Fitting a helical minibinder to a RusA family endonuclease

This site mixes oily and charged chemistry in a small space. A helix displays aromatic and aliphatic side chains among polar ones, with more charges on the loops nearby, so a binder has to cover the nonpolar surface without stranding a charge away from water. The target was a RusA family crossover junction endodeoxyribonuclease from Lactobacillales. Every structure and outcome here is a prediction, and none rests on a binding measurement.

Target sequence: MKFVIDIEPKPQARHRSTIKNGRISTYEDKEMKFWKKNLAYLINAQKPECWANCALKMVITFFIRPPQYISKVKKNQEALEAESMLVMVKPDLDNYEKALMDAINGICYYDDGQVAKKSARKIYSNNPRIEFEISKI

Starting binder, 82 residues: SKKLMDRIFKKHMKKIKKVIKDLQKRLKKGPGKKEKAKIKDEGLKILTYAAKVARKFNQDKKKLKKVKKVQYILFDILDKVQ

Co-folded model of the target and the binder:
């Protein structure tokens, strides 16, 4: 299955903590919840299959909006249009992967432990989005 | 120009809001399984459209807030027909 999702990539945020009835309770950030719910419905619009009891391979590209110090440089425009410029700064790639993989749990697979093989990259693009493929091994 | 971009945005938001009003009206009628599936399909299509609008105007915080409000309403509709 291949997906192109018109959403800006978002890295997994640390869970927030609060004290309730004298105990520490953790909860997910409001903006992170919104992003995951939006992504889940956008993928559902593309009629995904939910695969059970098989090993999966994922191939992921995160298309990141370039900051101004990159996008304002004339020399960078060809690489930005070609989507050939890798992102070498934080946020870390694994945080982007975690947010995506959590959001599609129960939509593309029942358990992210089914993902036995994965590759991912983050690149600058003037067209921010997520592209990913899931296939059976 | 800013004036042209504001007109384009307002046109997009009018389209989204018109579909939302229709879906909410149909939900109030107590739809059966087949009608719920139609509402779900239409709700997912307009959510996809709203995502494209958000991407086009992602440098305008005020416009993004307006898109986010309609996205929340669409989540509520979609939760009811899931």
């Amino acid at each position: 299955m291949k997906f192109v999702i018109d959403i800006e990539p978002k890295p997994q945020a640390r869970h927030r903590s609060t004290i309730k009835n004298g105990r520490i309770s953790t909860y997910e950030d409001k903006e992170m919840k919104f992003w995951k719910k939006n992504l889940a419905y956008l993928i559902n619009a593309q009629k995904p299959e939910c695969w059970a009891n098989c090993a999966l391979k994922m191939v992921i590209t995160f298309f990141i909006r370039p900051p101004q110090y990159i996008s304002k440089v004339k020399k960078n425009q060809e690489a930005l249009e070609a989507e050939s410029m890798l992102v070498m700064v934080k946020p870390d790639l694994d945080n982007y992967e975690k947010a995506l993989m959590d959001a599609i749990n129960g939509i593309c697979y029942y358990d992210d432990g089914q993902v036995a093989k994965k590759s991912a990259r983050k690149i600058y693009s003037n067209n921010p989005r997520i592209e990913f493929e899931i296939s059976k091994i | 120009s800013k004036k042209l971009m504001d007109r384009i945005f307002k046109k997009h938001m009018k389209k989204i809001k018109k579909v939302i009003k229709d879906l909410q009206k149909r939900l109030k009628k107590g739809p059966g399984k087949k009608e719920k599936a139609k509402i779900k399909d239409e709700g997912l299509k307009i959510l996809t459209y709203a995502a494209k609008v958000a991407r086009k105007f992602n440098q305008d915080k005020k416009k993004l807030k307006k898109v986010k409000k309609v996205q929340y309403i669409l989540f509520d509709i979609l939760d009811k027909v899931q």

In the starting model, the binder's second helix laid Leu44, Leu47 and Ala51 across the target's Tyr41, Leu42, Asn44 and Ala45. Binder Arg55 formed a salt bridge with target Asp6, and Asn58, in the following loop, reached target Arg65. The third helix ran along the target's Phe34, Lys37, Asn38 and Tyr41. Edited residues below always belong to the binder. Each variant was built on and compared with the current lead, initially the starting design.

Leu78→Gln underperformed in silico. Both side chains, on the third helix, lay against target Tyr41, but the variant lost the contact between binder Leu47 and target Leu42. A polar amide is probably a poorer partner than leucine for this hydrophobic cluster.

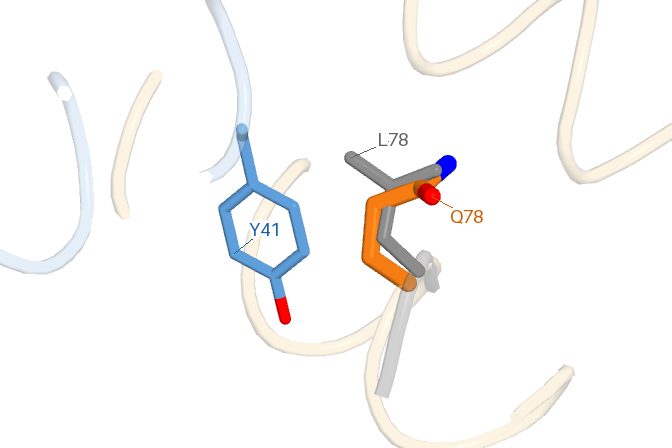
Leu78→Gln beside target Tyr41, with the old side chain gray, the new one orange and the target blue. Throughout, dashed lines are the polar contacts of just the one model drawn; the discussion ignores those that don't recur across predictions.

Ala51→Ser was predicted to be harmless, with no clear gain. Serine kept alanine's contact with target Leu42 and added a hydrogen bond to the backbone of target Asp6. That bond may only have repaid the cost of taking a hydroxyl out of water, and alanine stayed.

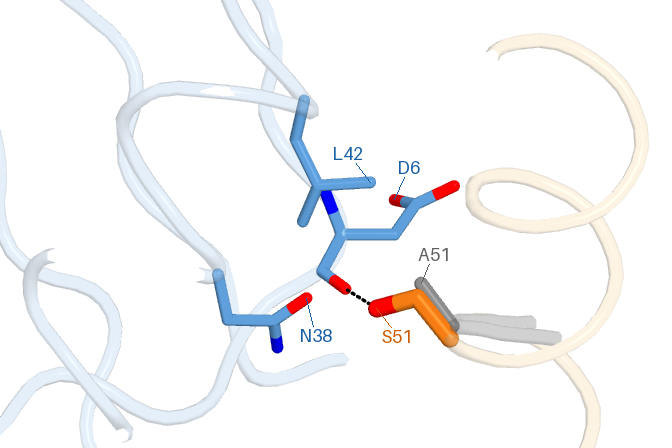
Ala51→Ser with target Asp6, Asn38 and Leu42.

Asp41→Ser was expected to give a weaker binder. This second-helix aspartate only grazed target Lys47, and serine had no consistent partner. Such marginal contact explains little, although losing a negative charge from a lysine-rich binder could have mattered.

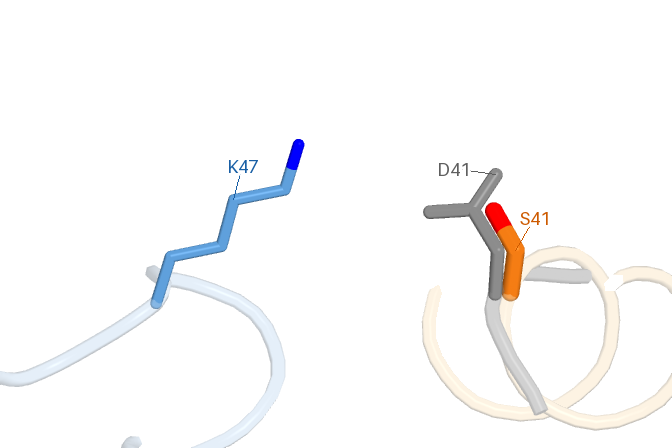
Asp41→Ser near target Lys47.

Tyr72→Val/Leu78→Tyr underperformed badly in silico. Valine still met target Phe34 and the new tyrosine still met target Tyr41, but binder Leu47 again came away from target Leu42. Valine favors helices poorly, and a ring at 78 may crowd its neighbors, so either edit could have been responsible.

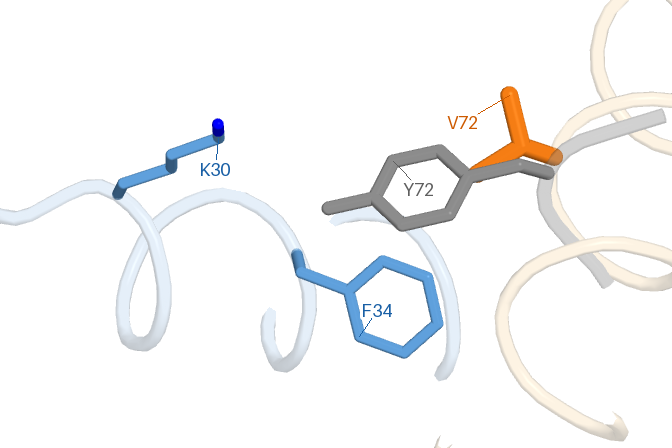
Tyr72→Val with target Lys30 and Phe34.

Gln59→Asn left predicted binding about unchanged and was not kept. The loop glutamine had only brushed target Arg65, and the shorter asparagine made no lasting contact, so there was apparently little to lose.

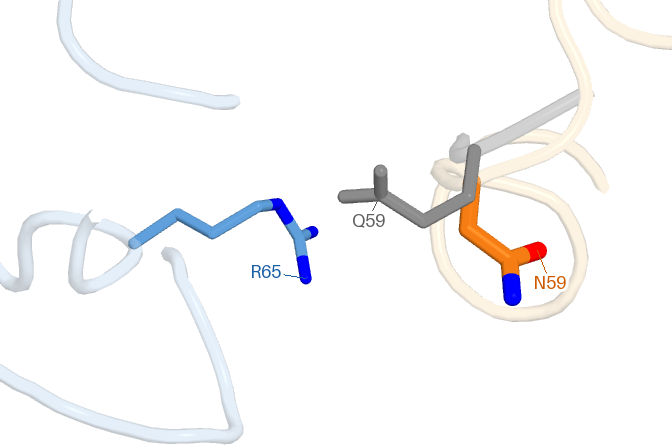
Gln59→Asn near target Arg65.

Phe75→Met outperformed the current lead in silico. From the middle of the third helix, methionine touched the same target residues as phenylalanine: Phe34, Lys37, Asn38 and Tyr41. A flexible thioether chain may settle between them more comfortably than a rigid ring. This variant became the current lead.

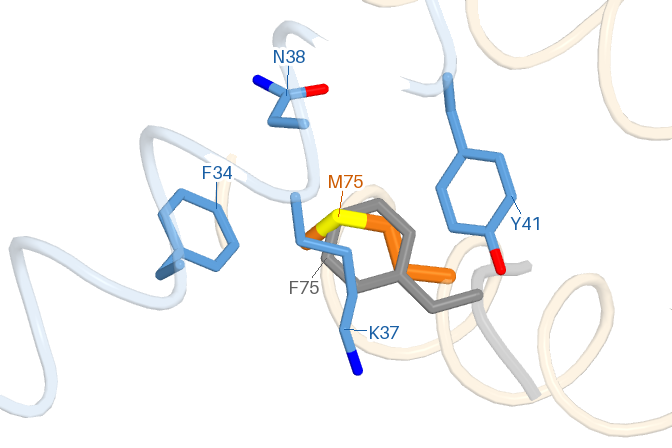
Phe75→Met among target Phe34, Lys37, Asn38 and Tyr41.

Ser1→Gly/Tyr72→Met made no appreciable predicted difference. Neither residue at the binder's N-terminus engaged the target, while methionine took over tyrosine's contact with target Phe34. An aromatic ring therefore seemed dispensable at 72, but the pair was not adopted.

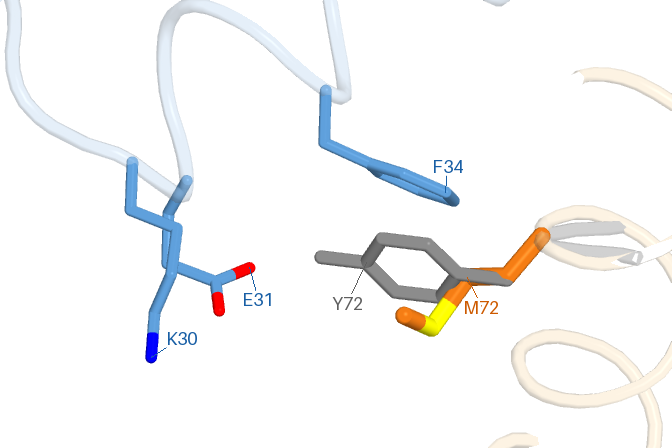
Tyr72→Met with target Lys30, Glu31 and Phe34.

Asp41→Glu came out level with the current lead in silico and was set aside. Neither acid held a target contact in these models. Binder Arg55 lost its hydrogen bond and packing with target Asn127, with no evident penalty.

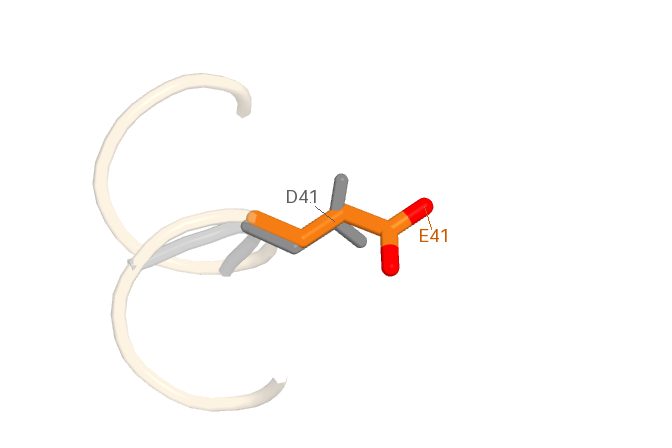
Asp41→Glu, with no target residue close enough to be drawn.

Asn58→Arg/Asp79→Tyr was predicted to be very harmful, and the complex could not be modelled reliably. In the current lead, Asn58 hydrogen-bonded to target Arg65 and the backbone of target Asn126, and rested on target Pro128. Asp79 formed a salt bridge with target Lys37 and hydrogen-bonded to target Tyr41. The variant brought a positive charge toward Arg65 and removed the partner of Lys37, and either could have been costly.

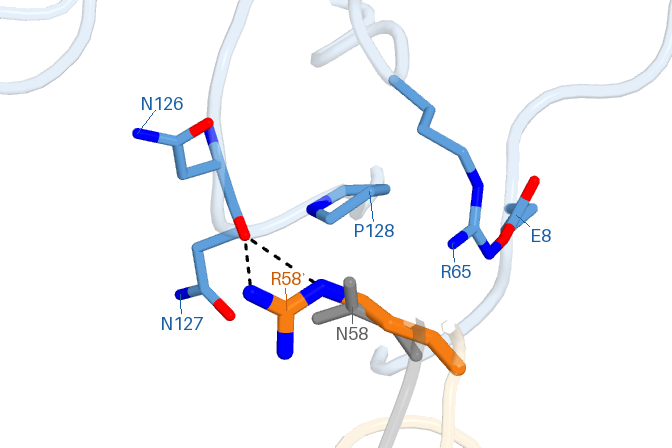
Asn58→Arg with target Glu8, Arg65, Asn126, Asn127 and Pro128.

Met75→Phe/Leu78→Ile was expected to be a much weaker binder. Both positions kept their target partners, but the backbone of binder Asp79 lost its hydrogen bond to target Tyr41. Undoing the earlier methionine gain presumably accounted for part of the drop. Isoleucine, which branches close to the backbone, may also have shifted the end of the helix.

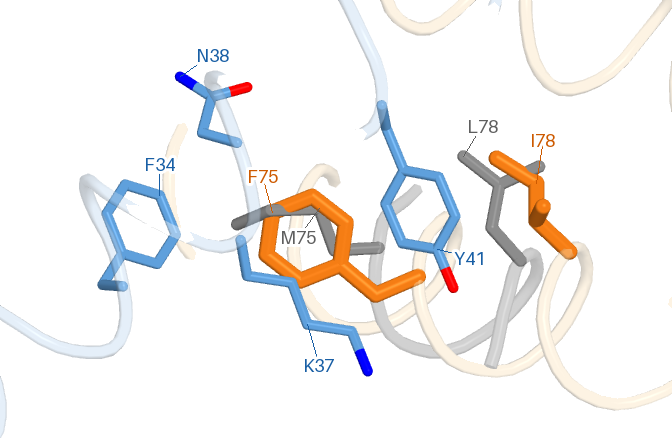
Met75→Phe/Leu78→Ile with target Phe34, Lys37, Asn38 and Tyr41.

Leu44→Gln on its own underperformed by a wide margin in silico. Leucine had bridged target Tyr41 and Ala45, whereas glutamine touched only Ala45. The hydrogen bond from binder Arg55 to target Asn127 also went, but that had been tolerated before, so lost nonpolar contact with the tyrosine was the likelier cause.

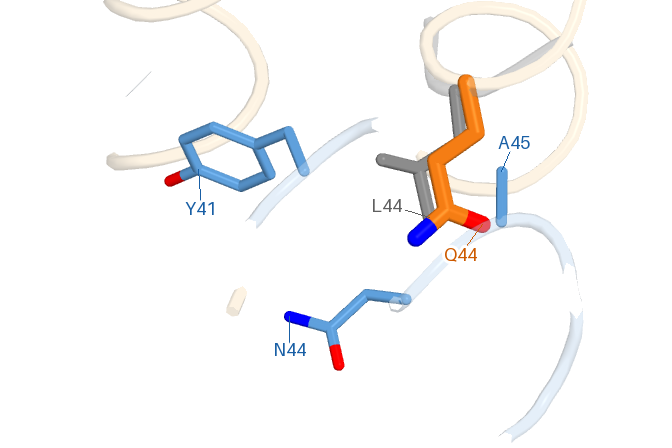
Leu44→Gln with target Tyr41, Asn44 and Ala45.

Lys52→Arg was predicted to be neutral and was not carried forward. Both positive side chains merely skimmed target Asp6 from the second helix. Binder Arg55 again let go of target Asn127, another sign that this contact mattered little.

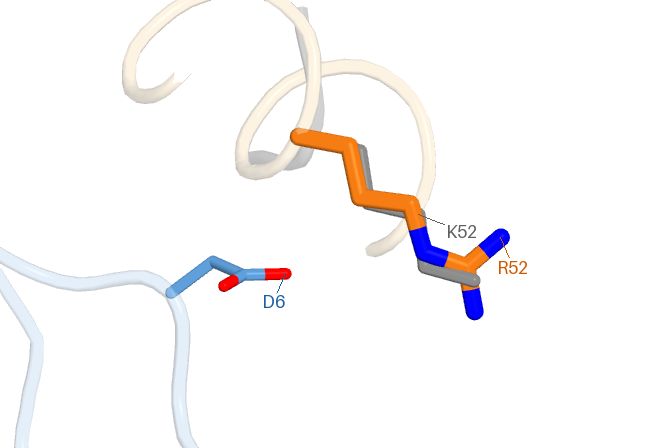
Lys52→Arg near target Asp6.

Lys40→Tyr/Tyr72→Met was expected to be a stronger binder. Lys40, on the second helix, had made no stable contact, but tyrosine there reached target Tyr41. Met72 stayed against target Phe34, and binder Arg55 lost its hydrogen bond to target Asn127. Since Met72 had appeared in a neutral pair, the extra aromatic contact was the more plausible source of the gain, though Tyr40 was never tested alone. Both edits entered the current lead.

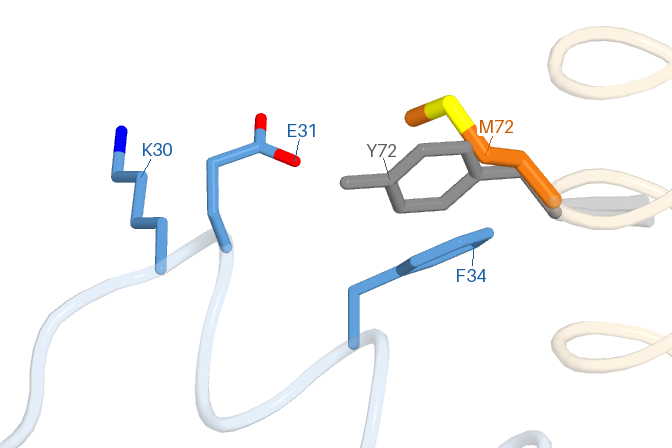
Tyr72→Met alongside target Lys30, Glu31 and Phe34.

Tyr40→Leu/Leu78→Glu was predicted to be severely harmful. Leucine at 40 did not hold the contact with target Tyr41, and glutamate at 78 put a charge against that ring. Binder Leu47, Asn58 and Gln82 also lost their packing against target Leu42, Pro128 and Tyr41, respectively. The edits could not be separated, but both plausibly degraded the nonpolar cover around the tyrosine.

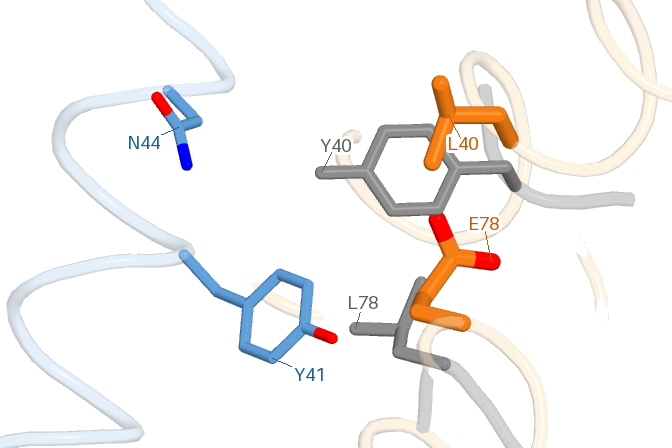
Tyr40→Leu/Leu78→Glu with target Tyr41 and Asn44.

Asp41→Glu, tried on this newer lead, neither outperformed nor underperformed in silico. Where aspartate had no contact, glutamate just reached target Lys47, and binder Asn58 gained packing against target Arg65. The two acids looked interchangeable, and aspartate remained.

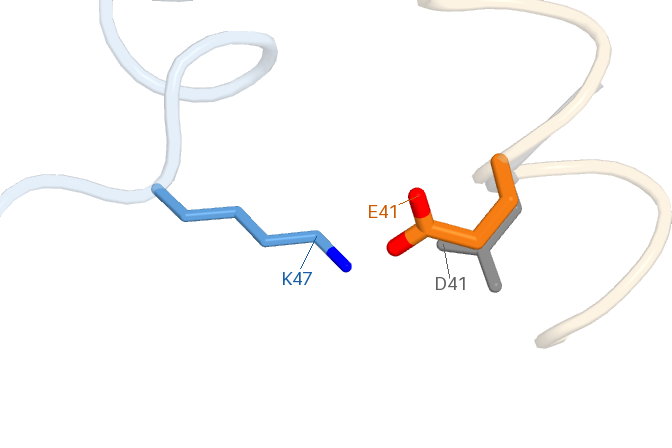
Asp41→Glu near target Lys47.

With Leu44→Phe, the design was expected to be a far weaker binder. No trustworthy binding arrangement emerged, so the new contacts were unknown. Leucine had fitted against target Tyr41 and Ala45, and a phenyl ring may be too bulky there. Together with the glutamine result, this suggested that shape mattered as well as hydrophobicity.

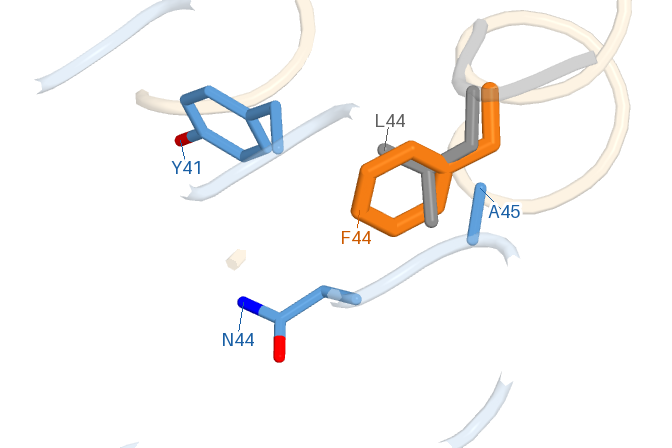
Leu44→Phe with target Tyr41, Asn44 and Ala45.

Leu47→Arg/Arg55→Trp fell far short of the current lead in silico and could not be placed on the target with confidence. Leu47 had covered target Tyr41 and Leu42, an unpromising home for a charge. Arg55 had paired with target Asp6, despite lying near the like-charged target Arg129, and tryptophan cannot form that salt bridge. Either loss might have been enough.

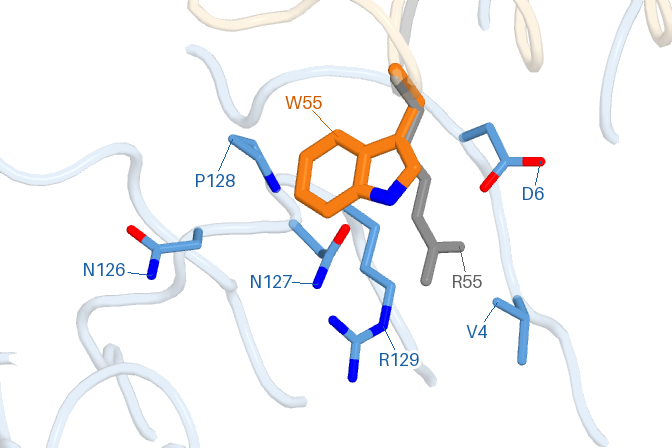
Arg55→Trp, with the variant laid onto the earlier design's pose, among target Val4, Asp6, Asn126, Asn127, Pro128 and Arg129.

Leu47→Tyr/Asn58→Tyr was predicted to be harmful. Tyr47 kept leucine's partners and added packing and a hydrogen bond with target Asn38. Tyr58 retained the hydrogen bonds to target Arg65 and Asn126 and packed more broadly on those loops, while binder Arg55 regained its bond to target Asn127. However, binder Tyr40 and Gln82 stopped packing on target Tyr41, and binder Ala51 left target Asp6. The larger rings may have bought local contacts by displacing the rest of the binder.

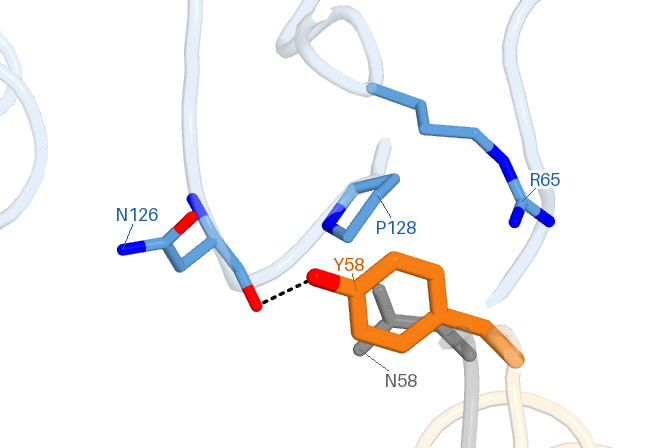
Asn58→Tyr with target Arg65, Asn126 and Pro128.

Leu47→Asn/Ala51→Leu underperformed heavily in silico, yielding no dependable model of the complex. Asparagine withdrew a nonpolar side chain from target Tyr41 and Leu42, while leucine added bulk where alanine had sat close to target Asp6 and Leu42. Lost hydrophobic contact and crowding were both reasonable explanations.

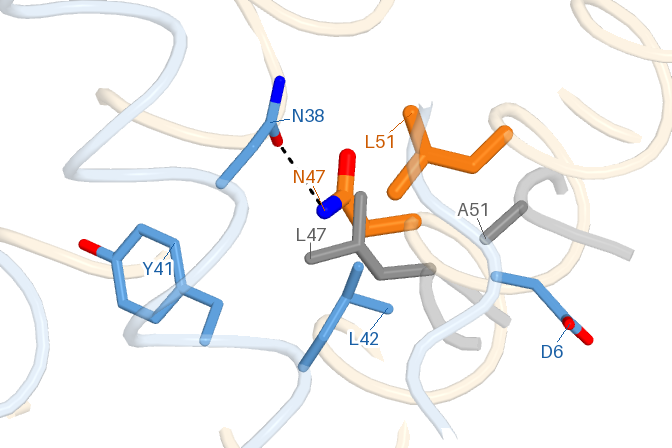
Leu47→Asn/Ala51→Leu with target Asp6, Asn38, Tyr41 and Leu42.

The best design overall carried Lys40→Tyr/Tyr72→Met/Phe75→Met. It was expected to be a much stronger binder than the starting design, and its interface was modelled with confidence.

Final binder: SKKLMDRIFKKHMKKIKKVIKDLQKRLKKGPGKKEKAKIYDEGLKILTYAAKVARKFNQDKKKLKKVKKVQMILMDILDKVQ

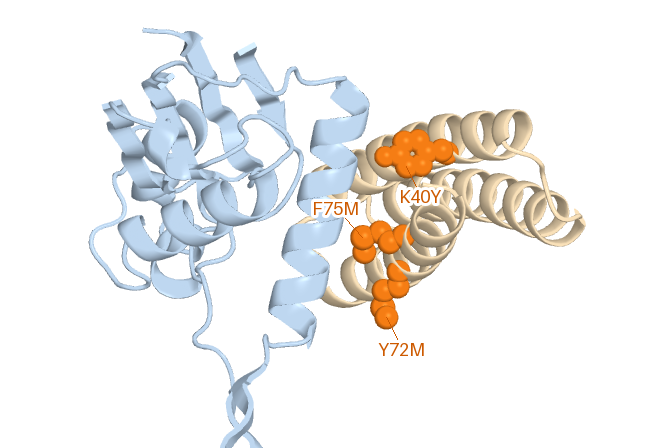
The whole final complex, with the target pale blue, the binder pale orange and the side chains that differ from the start as orange spheres.

The predictions favor a binder that surrounds target Tyr41 with well-fitted, largely nonpolar side chains: leucines at binder positions 44, 47 and 78, methionine rather than phenylalanine at 75, and probably tyrosine at 40. Binder position 51 suits a small residue, alanine or serine, against target Leu42, and position 72 appears to accept methionine or tyrosine against target Phe34.

Around that core, the favored design pairs binder Arg55 with target Asp6, binder Lys68 with target Glu31, and binder Asp79 with target Lys37, while binder Asn58 hydrogen-bonds to the target's loops. None of these was changed alone, so their individual worth is uncertain. The models also prefer an acid to serine at binder position 41, and are indifferent to the conservative swaps tried at 52 and 59. They argue chiefly against replacing the core leucines with polar, charged or bulkier residues, and against collecting extra hydrogen bonds at the expense of the packing around target Tyr41.